Reshaping a nanobody against an archaeal Lrp/AsnC regulator

The starting design was a 118-residue nanobody that sat across a helix and a neighbouring strand of its target, an archaeal transcriptional regulator of the Lrp/AsnC family. Every structure here, and every gain, loss or lack of change in binding, was computed rather than measured.

Target sequence: MYEAYLQRREAGSTAIGFVLIGTHPTKEKEVYHALLAIKEVVELYPLFGEYDLIAKVEASDYDTIGEIVVSKIRAIEGVRATKTLARMAF

Starting nanobody: ELQLVESGGGLVQAGGSLTVSCAASGFTSGPIDDGWSRQAPGKERELVAYISSSGETYYEDTVKGRFTISRDNAKNTLYLQMNSLKPEDTAMYYCARIIIGWPIRIYWGQGTQVTVSG

Predicted complex (target, then binder):
């Protein structure tokens, strides 16, 4: 039991977040190029509406996802706003 | 599968010039953006330049006027001409191809080392 639990942890628990990203006008390409350089950003989709992009972010835990949003995503020049959706797809 | 192979990196003296190349092979469907990023030791990978599907270019501020990105569609090859090189340009240079769709997909090369001494 305990050793099987440790093996599952070592094989990688992965937290998934979806981040809505709004960009300043005319900065969309710069922003998505910068987002795709972030290793934890594993999928990126263009959107219509209030937000311009949605990113799927994978990391070891949810605190790390929060750190990525604040320190890496929001730091990109041209990012106007972000909103993190905490729920994994079923 | 799309594959990207960089070449042309090496050691160059400060003030010198170097061209790095990225040969793309395999299937590509949809509009593409191609770009160069670099990663210096102990630093995050940073975007250097891109060229859009329509030929629009972007350059990071510290390389404007010194670096030129271009693409030869007949050869499926991306270039970065680097002039007036400085020691702070020392990095592993990665090419990337972005295929615009749902999702937006990115493909990376393995990198080519550029070292600027002096």
């Amino acid at each position: 039991m305990y050793e099987a639990y440790l093996q599952r942890r070592e094989a990688g628990s992965t937290a998934i977040g979806f981040v809505l990203i709004g960009t300043h006008p005319t900065k969309e390409k710069e922003v998505y190029h910068a987002l795709l350089a972030i290793k934890e950003v594993v999928e990126l989709y263009p959107l219509f509406g209030e937000y311009d992009l949605i990113a799927k972010v994978e990391a070891s835990d949810y605190d790390t996802i929060g750190e990525i949003v604040v320190s890496k995503i929001r730091a990109i020049e041209g990012v106007r706003a972000t909103k993190t959706l905490a729920r994994m797809a079923f | 599968e799309l594959q990207l192979v960089e070449s042309g990196g090496g050691l160059v003296q400060a003030g010198g010039s170097l061209t790095v190349s990225c040969a793309a092979s395999g299937f590509t469907s949809g509009p593409i953006d191609d770009g160069w990023s670099r990663q210096a030791p102990g630093k995050e990978r940073e975007l250097v330049a891109y060229i859009s599907s329509s030929g629009e270019t972007y350059y990071e501020d510290t390389v404007k006027g010194r670096f030129t990105i271009s693409r030869d569609n007949a050869k499926n090859t991306l270039y970065l001409q680097m002039n007036s090189l400085k020691p702070e340009d020392t990095a592993m240079y990665y090419c990337a191809r972005i295929i615009i769709g749902w999702p937006i997909r990115i493909y990376w090369g393995q990198g080519t080392q550029v070292t600027v001494s002096g």

Residues are numbered sequentially along each chain, without an antibody numbering scheme. At the target helix, Asp33 of CDR1 formed a salt bridge with Lys29 and hydrogen bonds to Tyr32 and His33, while CDR2 lay against Lys29, Glu30 and His33. CDR3 followed the target strand from Leu44 to Pro46, and framework Glu44 paired with target Lys72. Each mutant was made from and compared with the working design, the best sequence up to that point.

Asp34Glu, in CDR1, was predicted to be harmful. The aspartate had no steady contact with the target, and the mutant could not be placed with confidence, so the contacts left the loss unexplained.

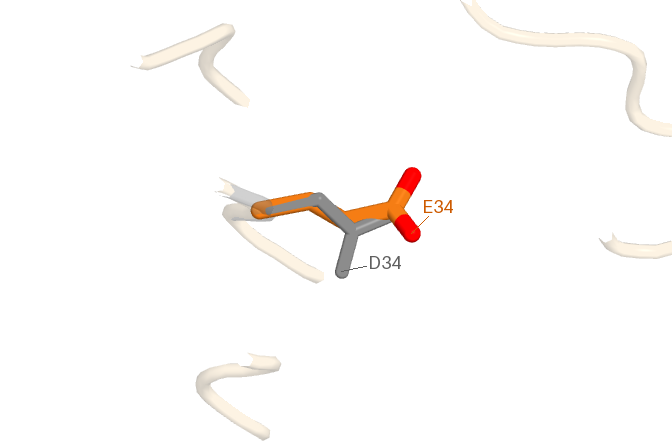
Asp34Glu on the earlier pose, with the old side chain gray and the new one orange; target residues, blue in other close-ups, are too distant to appear. Here and below, any dashes link polar atoms that lie close in one sampled model; some don't hold up in repeat predictions, and the text doesn't count them.

Ser52Thr, in CDR2, underperformed in silico. The serine had rested against target Lys29, and no reliable pose emerged with threonine. Its extra methyl group may have crowded a spot suited to a small residue.

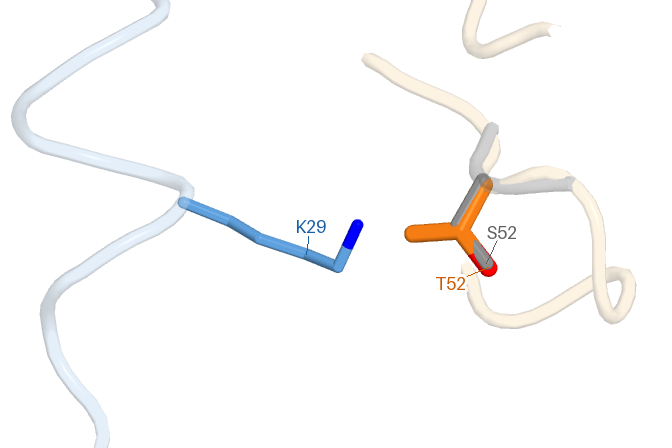
Ser52Thr on the earlier pose, beside target Lys29.

With Ser54Asp and Ile100Gly together, predicted binding was reduced. Ser54 in CDR2 had no lasting target contact, and Ile100 in CDR3 only grazed target Lys29 and Tyr32. The mutant's placement was uncertain. Glycine may have loosened the loop, but either substitution could have been responsible.

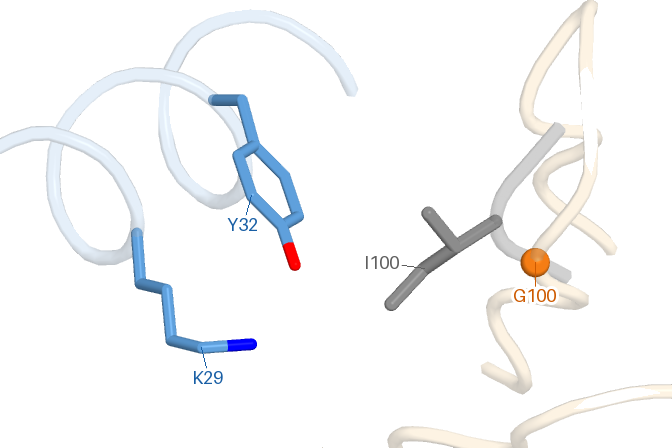
Ile100Gly on the earlier pose, with target Lys29 and Tyr32.

Pairing Tyr58Arg with Ile100Gly was predicted to be harmful. Tyr58 in CDR2 had lain against target Glu30, which an arginine could in principle attract, yet the mutant found no convincing pose. The simultaneous loss of the Ile100 side chain obscured the arginine's own effect.

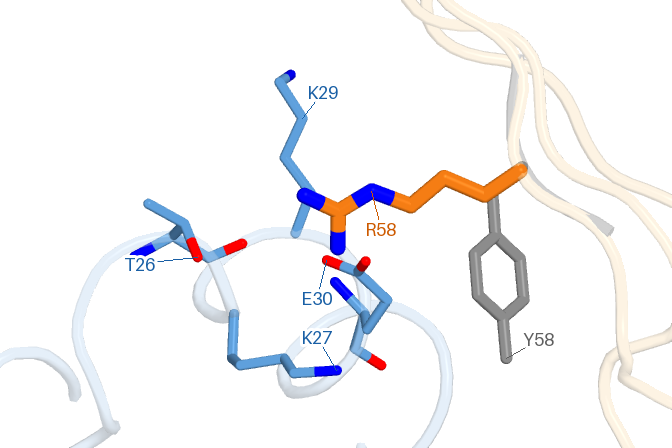
Tyr58Arg on the earlier pose, with target Thr26, Lys27, Lys29 and Glu30.

Gly101Met reduced predicted binding. This CDR3 glycine had only brushed target Pro46, and with methionine the complex became uncertain. Glycine allows backbone angles that other residues resist, so the loop may have needed it for its shape.

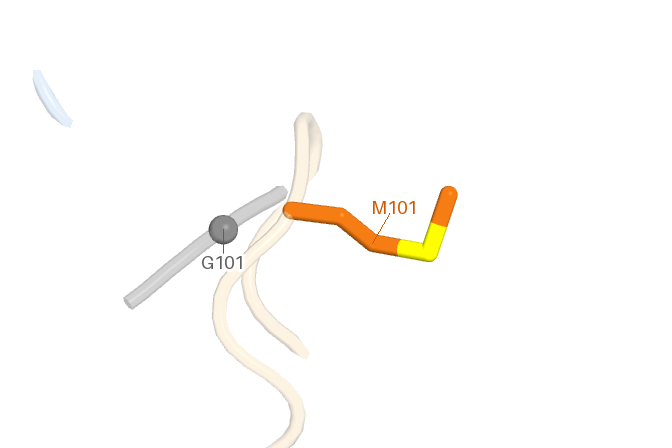
Gly101Met, with no target residue near enough to be drawn.

The Tyr58Lys mutant underperformed in silico. It gave up the ring that had touched target Glu30 and produced no dependable pose. Here the substitution stood alone, suggesting that a positive charge suited this position poorly despite the acidic neighbour.

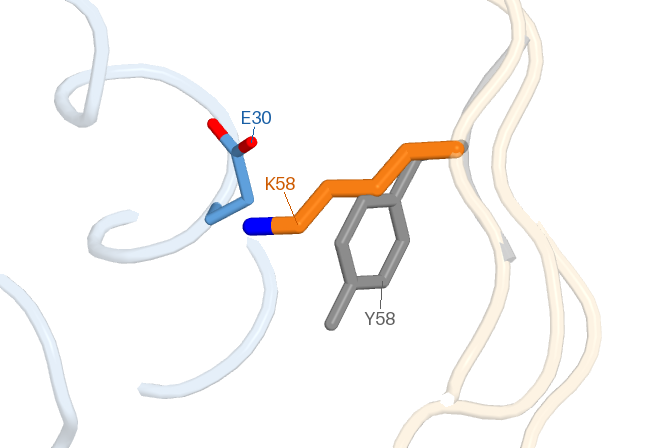
Tyr58Lys on the earlier pose, beside target Glu30.

Ser52Arg combined with Trp102Tyr was predicted to be harmful. Trp102 in CDR3 had covered target Tyr45 and Pro46 and hydrogen-bonded to the Pro46 backbone. A smaller ring might have fitted less well, and arginine might have repelled target Lys29, but there was no trustworthy pose in which to check either idea.

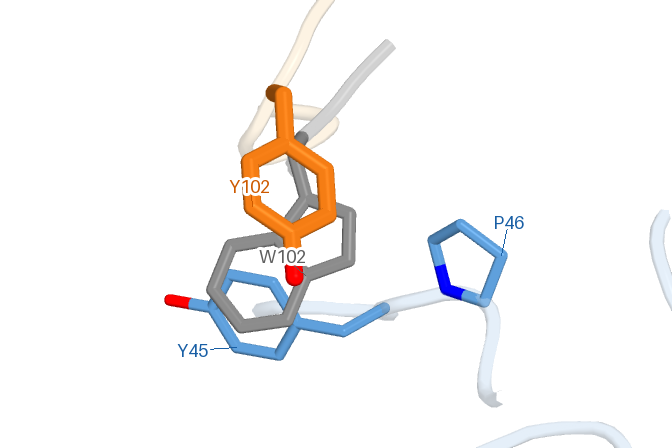
Trp102Tyr, with target Tyr45 and Pro46.

Predicted binding fell with Tyr50Asp. The CDR2 tyrosine had spanned target Lys29, Glu30 and His33, and the mutant could not be positioned reliably. Aspartate was probably too short to cover that surface and may also have been repelled by Glu30.

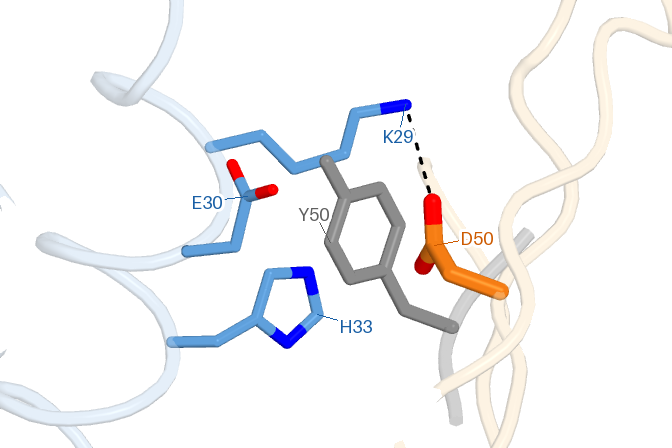
Tyr50Asp, with target Lys29, Glu30 and His33.

A mutant carrying Pro31Asn and Ile100Gly underperformed in silico. Pro31 in CDR1 had no steady partner on the target, Ile100 had touched it only lightly, and no clear pose resulted. Both substitutions could have made their loops more flexible. All the Ile100Gly mutants had fared worse, although none tested it alone.

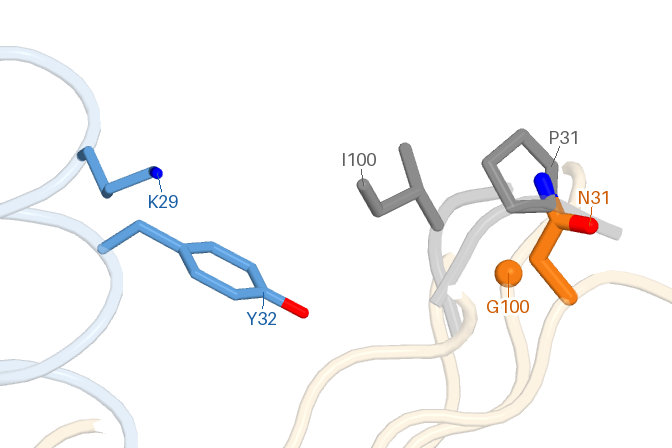
Ile100Gly and Pro31Asn, with target Lys29 and Tyr32.

Ser52Tyr with Pro103Glu reduced predicted binding. The first put a bulky ring where serine had met target Lys29, and the second removed a rigid CDR3 proline that had leaned on target Tyr45. The pose was unresolved, and crowding or a change in loop shape could each have contributed. The starting sequence remained the working design.

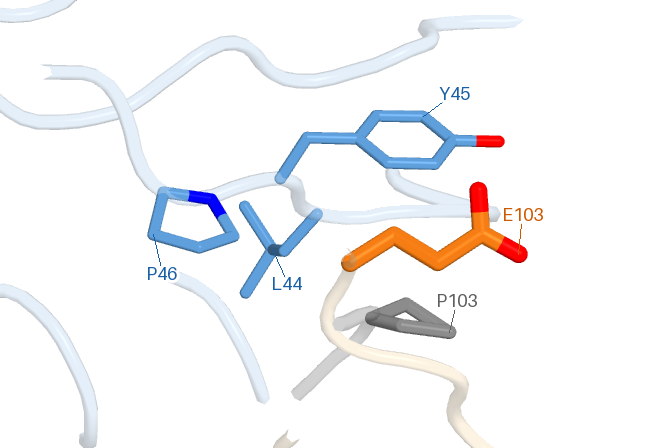
Pro103Glu, with target Leu44, Tyr45 and Pro46.

Tyr58Glu greatly improved predicted binding and gave the new working design. Whereas tyrosine had touched target Glu30, glutamate lay against target Lys29 and formed a salt bridge with it. The pose shifted, and binder Asp33 lost its own bridge to Lys29 along with its hydrogen bonds to Tyr32 and His33. Binder Tyr50 gained a hydrogen bond to target Tyr32 and contact with Leu36, while binder Pro103 reached target Glu43.

A preference for pairing with Lys29 would fit the poor showing of both the lysine and arginine mutants at position 58. The residue touched in one pose can thus be a misleading guide to charge when the binder is free to move.

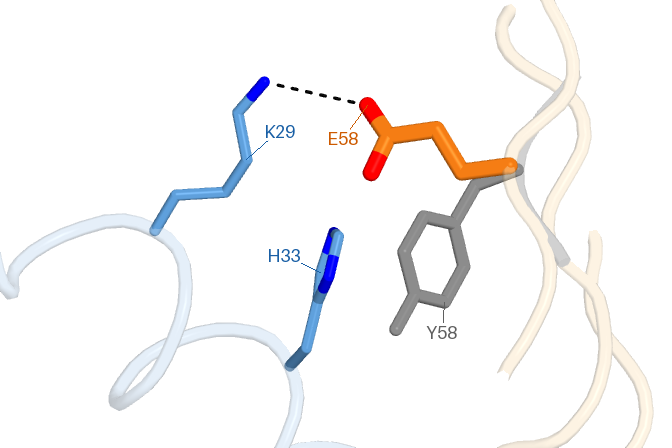
Tyr58Glu, with the old binder laid onto the new pose beside target Lys29 and His33.

The mutant with Glu56Asp and Ile98Tyr outperformed the working design in silico, and both substitutions were carried forward. Neither acid at CDR2 position 56 held a steady target contact, and both residues at CDR3 position 98 pressed on target Leu36. The contacts changed elsewhere: binder Trp102 regained its hydrogen bond to the target Pro46 backbone, Ile104 met target Tyr32, and framework Trp108 met target Ala37, while Tyr50 lost its hydrogen bond to Tyr32. The larger ring may have reseated CDR3, although its effect was not separated from that of Asp56.

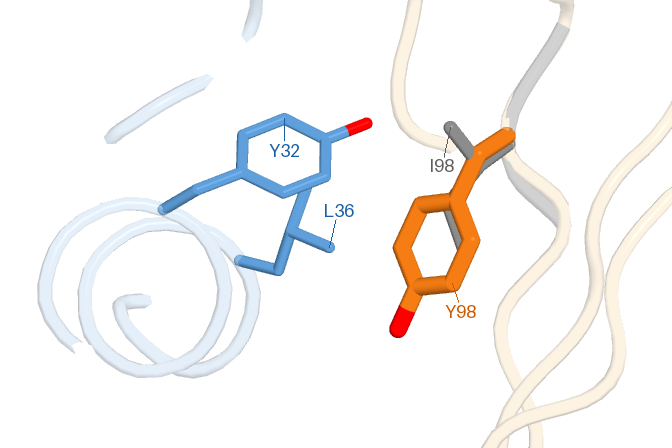
Ile98Tyr, with target Tyr32 and Leu36.

Ile106Tyr was predicted to be severely harmful. In the working design, this CDR3 isoleucine nestled among target Leu36, Val41, Val42 and Leu44, and its backbone hydrogen-bonded to that of Val42. Tyrosine reached target Leu35 and hydrogen-bonded to its backbone, but lost both the packing and the bond with Val42. Binder Tyr98 also gained a hydrogen bond to the target Leu36 backbone. The ring was probably too large to preserve the pairing with the strand, a loss the new bonds did not appear to repay.

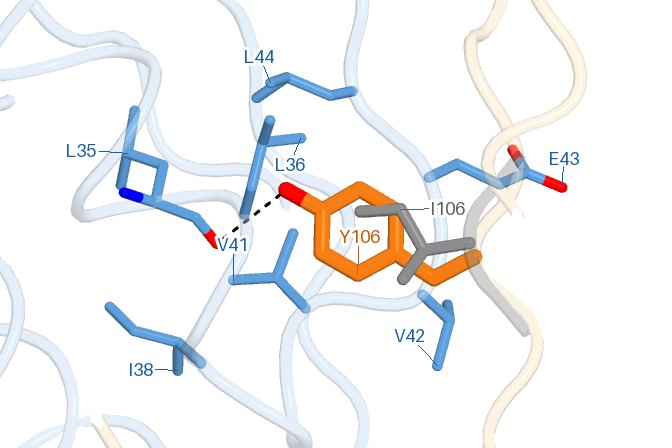
Ile106Tyr among target Leu35, Leu36, Ile38 and Val41 to Leu44.

Ser29Thr together with the reversion Tyr98Ile reduced predicted binding, and neither was kept. Position 29 in CDR1 made no steady target contact with either side chain. Isoleucine still touched target Leu36, but binder Ile104 and Trp108 lost target Tyr32 and Ala37 respectively, while binder Tyr50 lay against Tyr32 and hydrogen-bonded to it again. This partial undoing of the earlier changes pointed to a supporting role for Tyr98, though Thr29 could also have mattered.

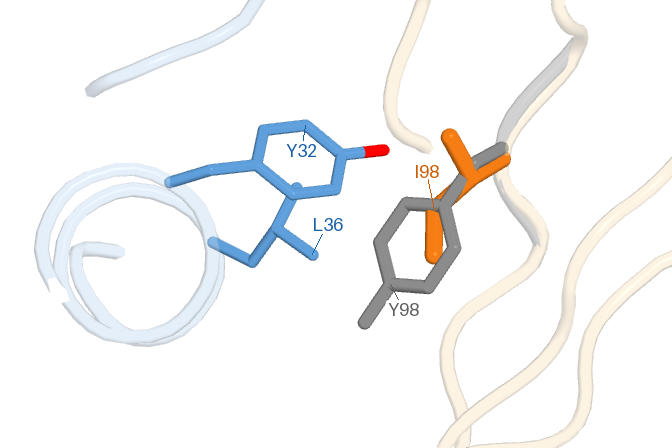
Tyr98Ile, with target Tyr32 and Leu36.

Ile106Leu left predicted binding essentially unchanged. Leucine kept the contacts with target Leu36, Val41, Val42 and Leu44, as well as the backbone bond to Val42, and also touched Glu43. Binder Tyr98 gained a hydrogen bond to the target Leu36 backbone and Trp108 reached target Lys39, with no evident benefit. The site seemed to accept either aliphatic residue of this size, and the working design retained isoleucine.

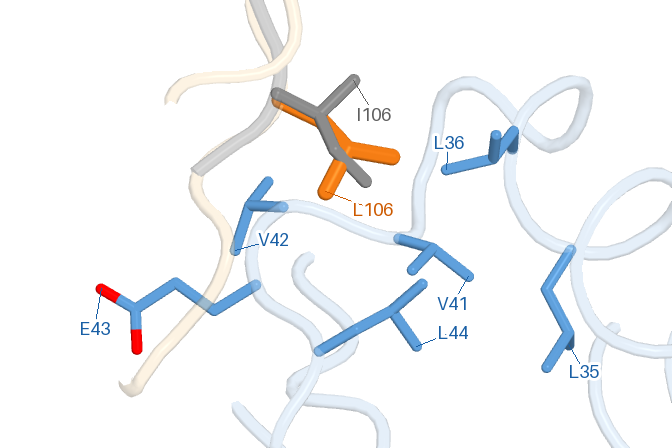
Ile106Leu among target Leu35, Leu36 and Val41 to Leu44.

The double reversion Glu58Tyr and Tyr98Ile underperformed by a wide margin in silico. It removed the glutamate that bridged to target Lys29 and touched His33, along with the ring against target Leu36, and no credible pose remained. The loss agreed with the earlier effect of Tyr58Glu alone, although both reversions may have contributed.

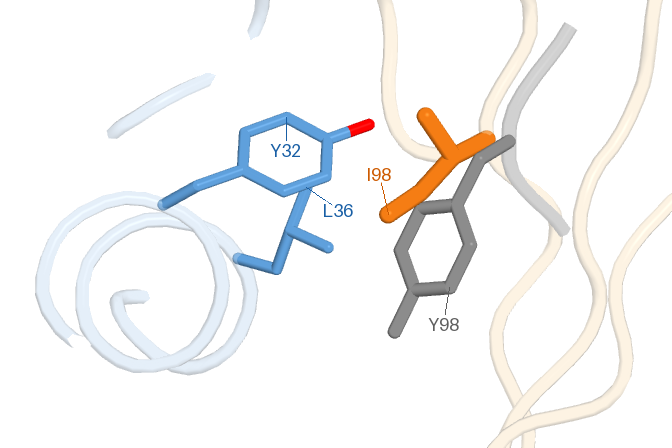
Tyr98Ile on the earlier pose, with target Tyr32 and Leu36.

The best design overall therefore carried Glu56Asp, Tyr58Glu and Ile98Tyr. It far outperformed the starting nanobody in silico, and its interface was predicted with confidence.

Final nanobody: ELQLVESGGGLVQAGGSLTVSCAASGFTSGPIDDGWSRQAPGKERELVAYISSSGDTEYEDTVKGRFTISRDNAKNTLYLQMNSLKPEDTAMYYCARYIIGWPIRIYWGQGTQVTVSG

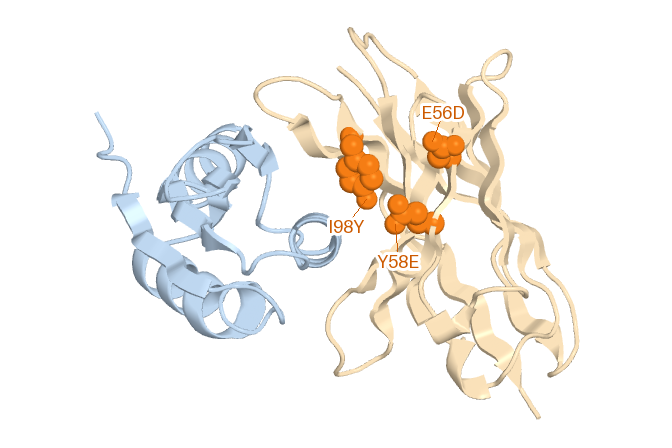
The final complex, with the target pale blue, the binder pale orange and the side chains changed by Glu56Asp, Tyr58Glu and Ile98Tyr as orange spheres.

At the target helix, the predictions favored a glutamate at binder position 58 to pair with Lys29, the only substitution that helped when tested alone. They also favored designs with tyrosines at 50 and 98 against target Leu36, though the evidence for Tyr98 came from double mutants. Framework Leu47 and Trp108 added packing on target His33 and Ala37, and framework Glu44 bridged to target Lys72.

Along the strand, the favored design paired the backbones of binder Ile104 and Ile106 with target Leu44 and Val42, with a medium-sized aliphatic side chain, isoleucine or leucine, suiting position 106. Binder Trp102 and Pro103 covered target Tyr45, and Arg105 formed a salt bridge with target Glu43. The predictions argued against a positive charge at binder position 58, tyrosine at 106, aspartate at 50, glutamate at 34 and larger residues in place of Ser52 or Gly101. Less certainly, they also argued against glycine at 100 and against replacing Trp102 or Pro103.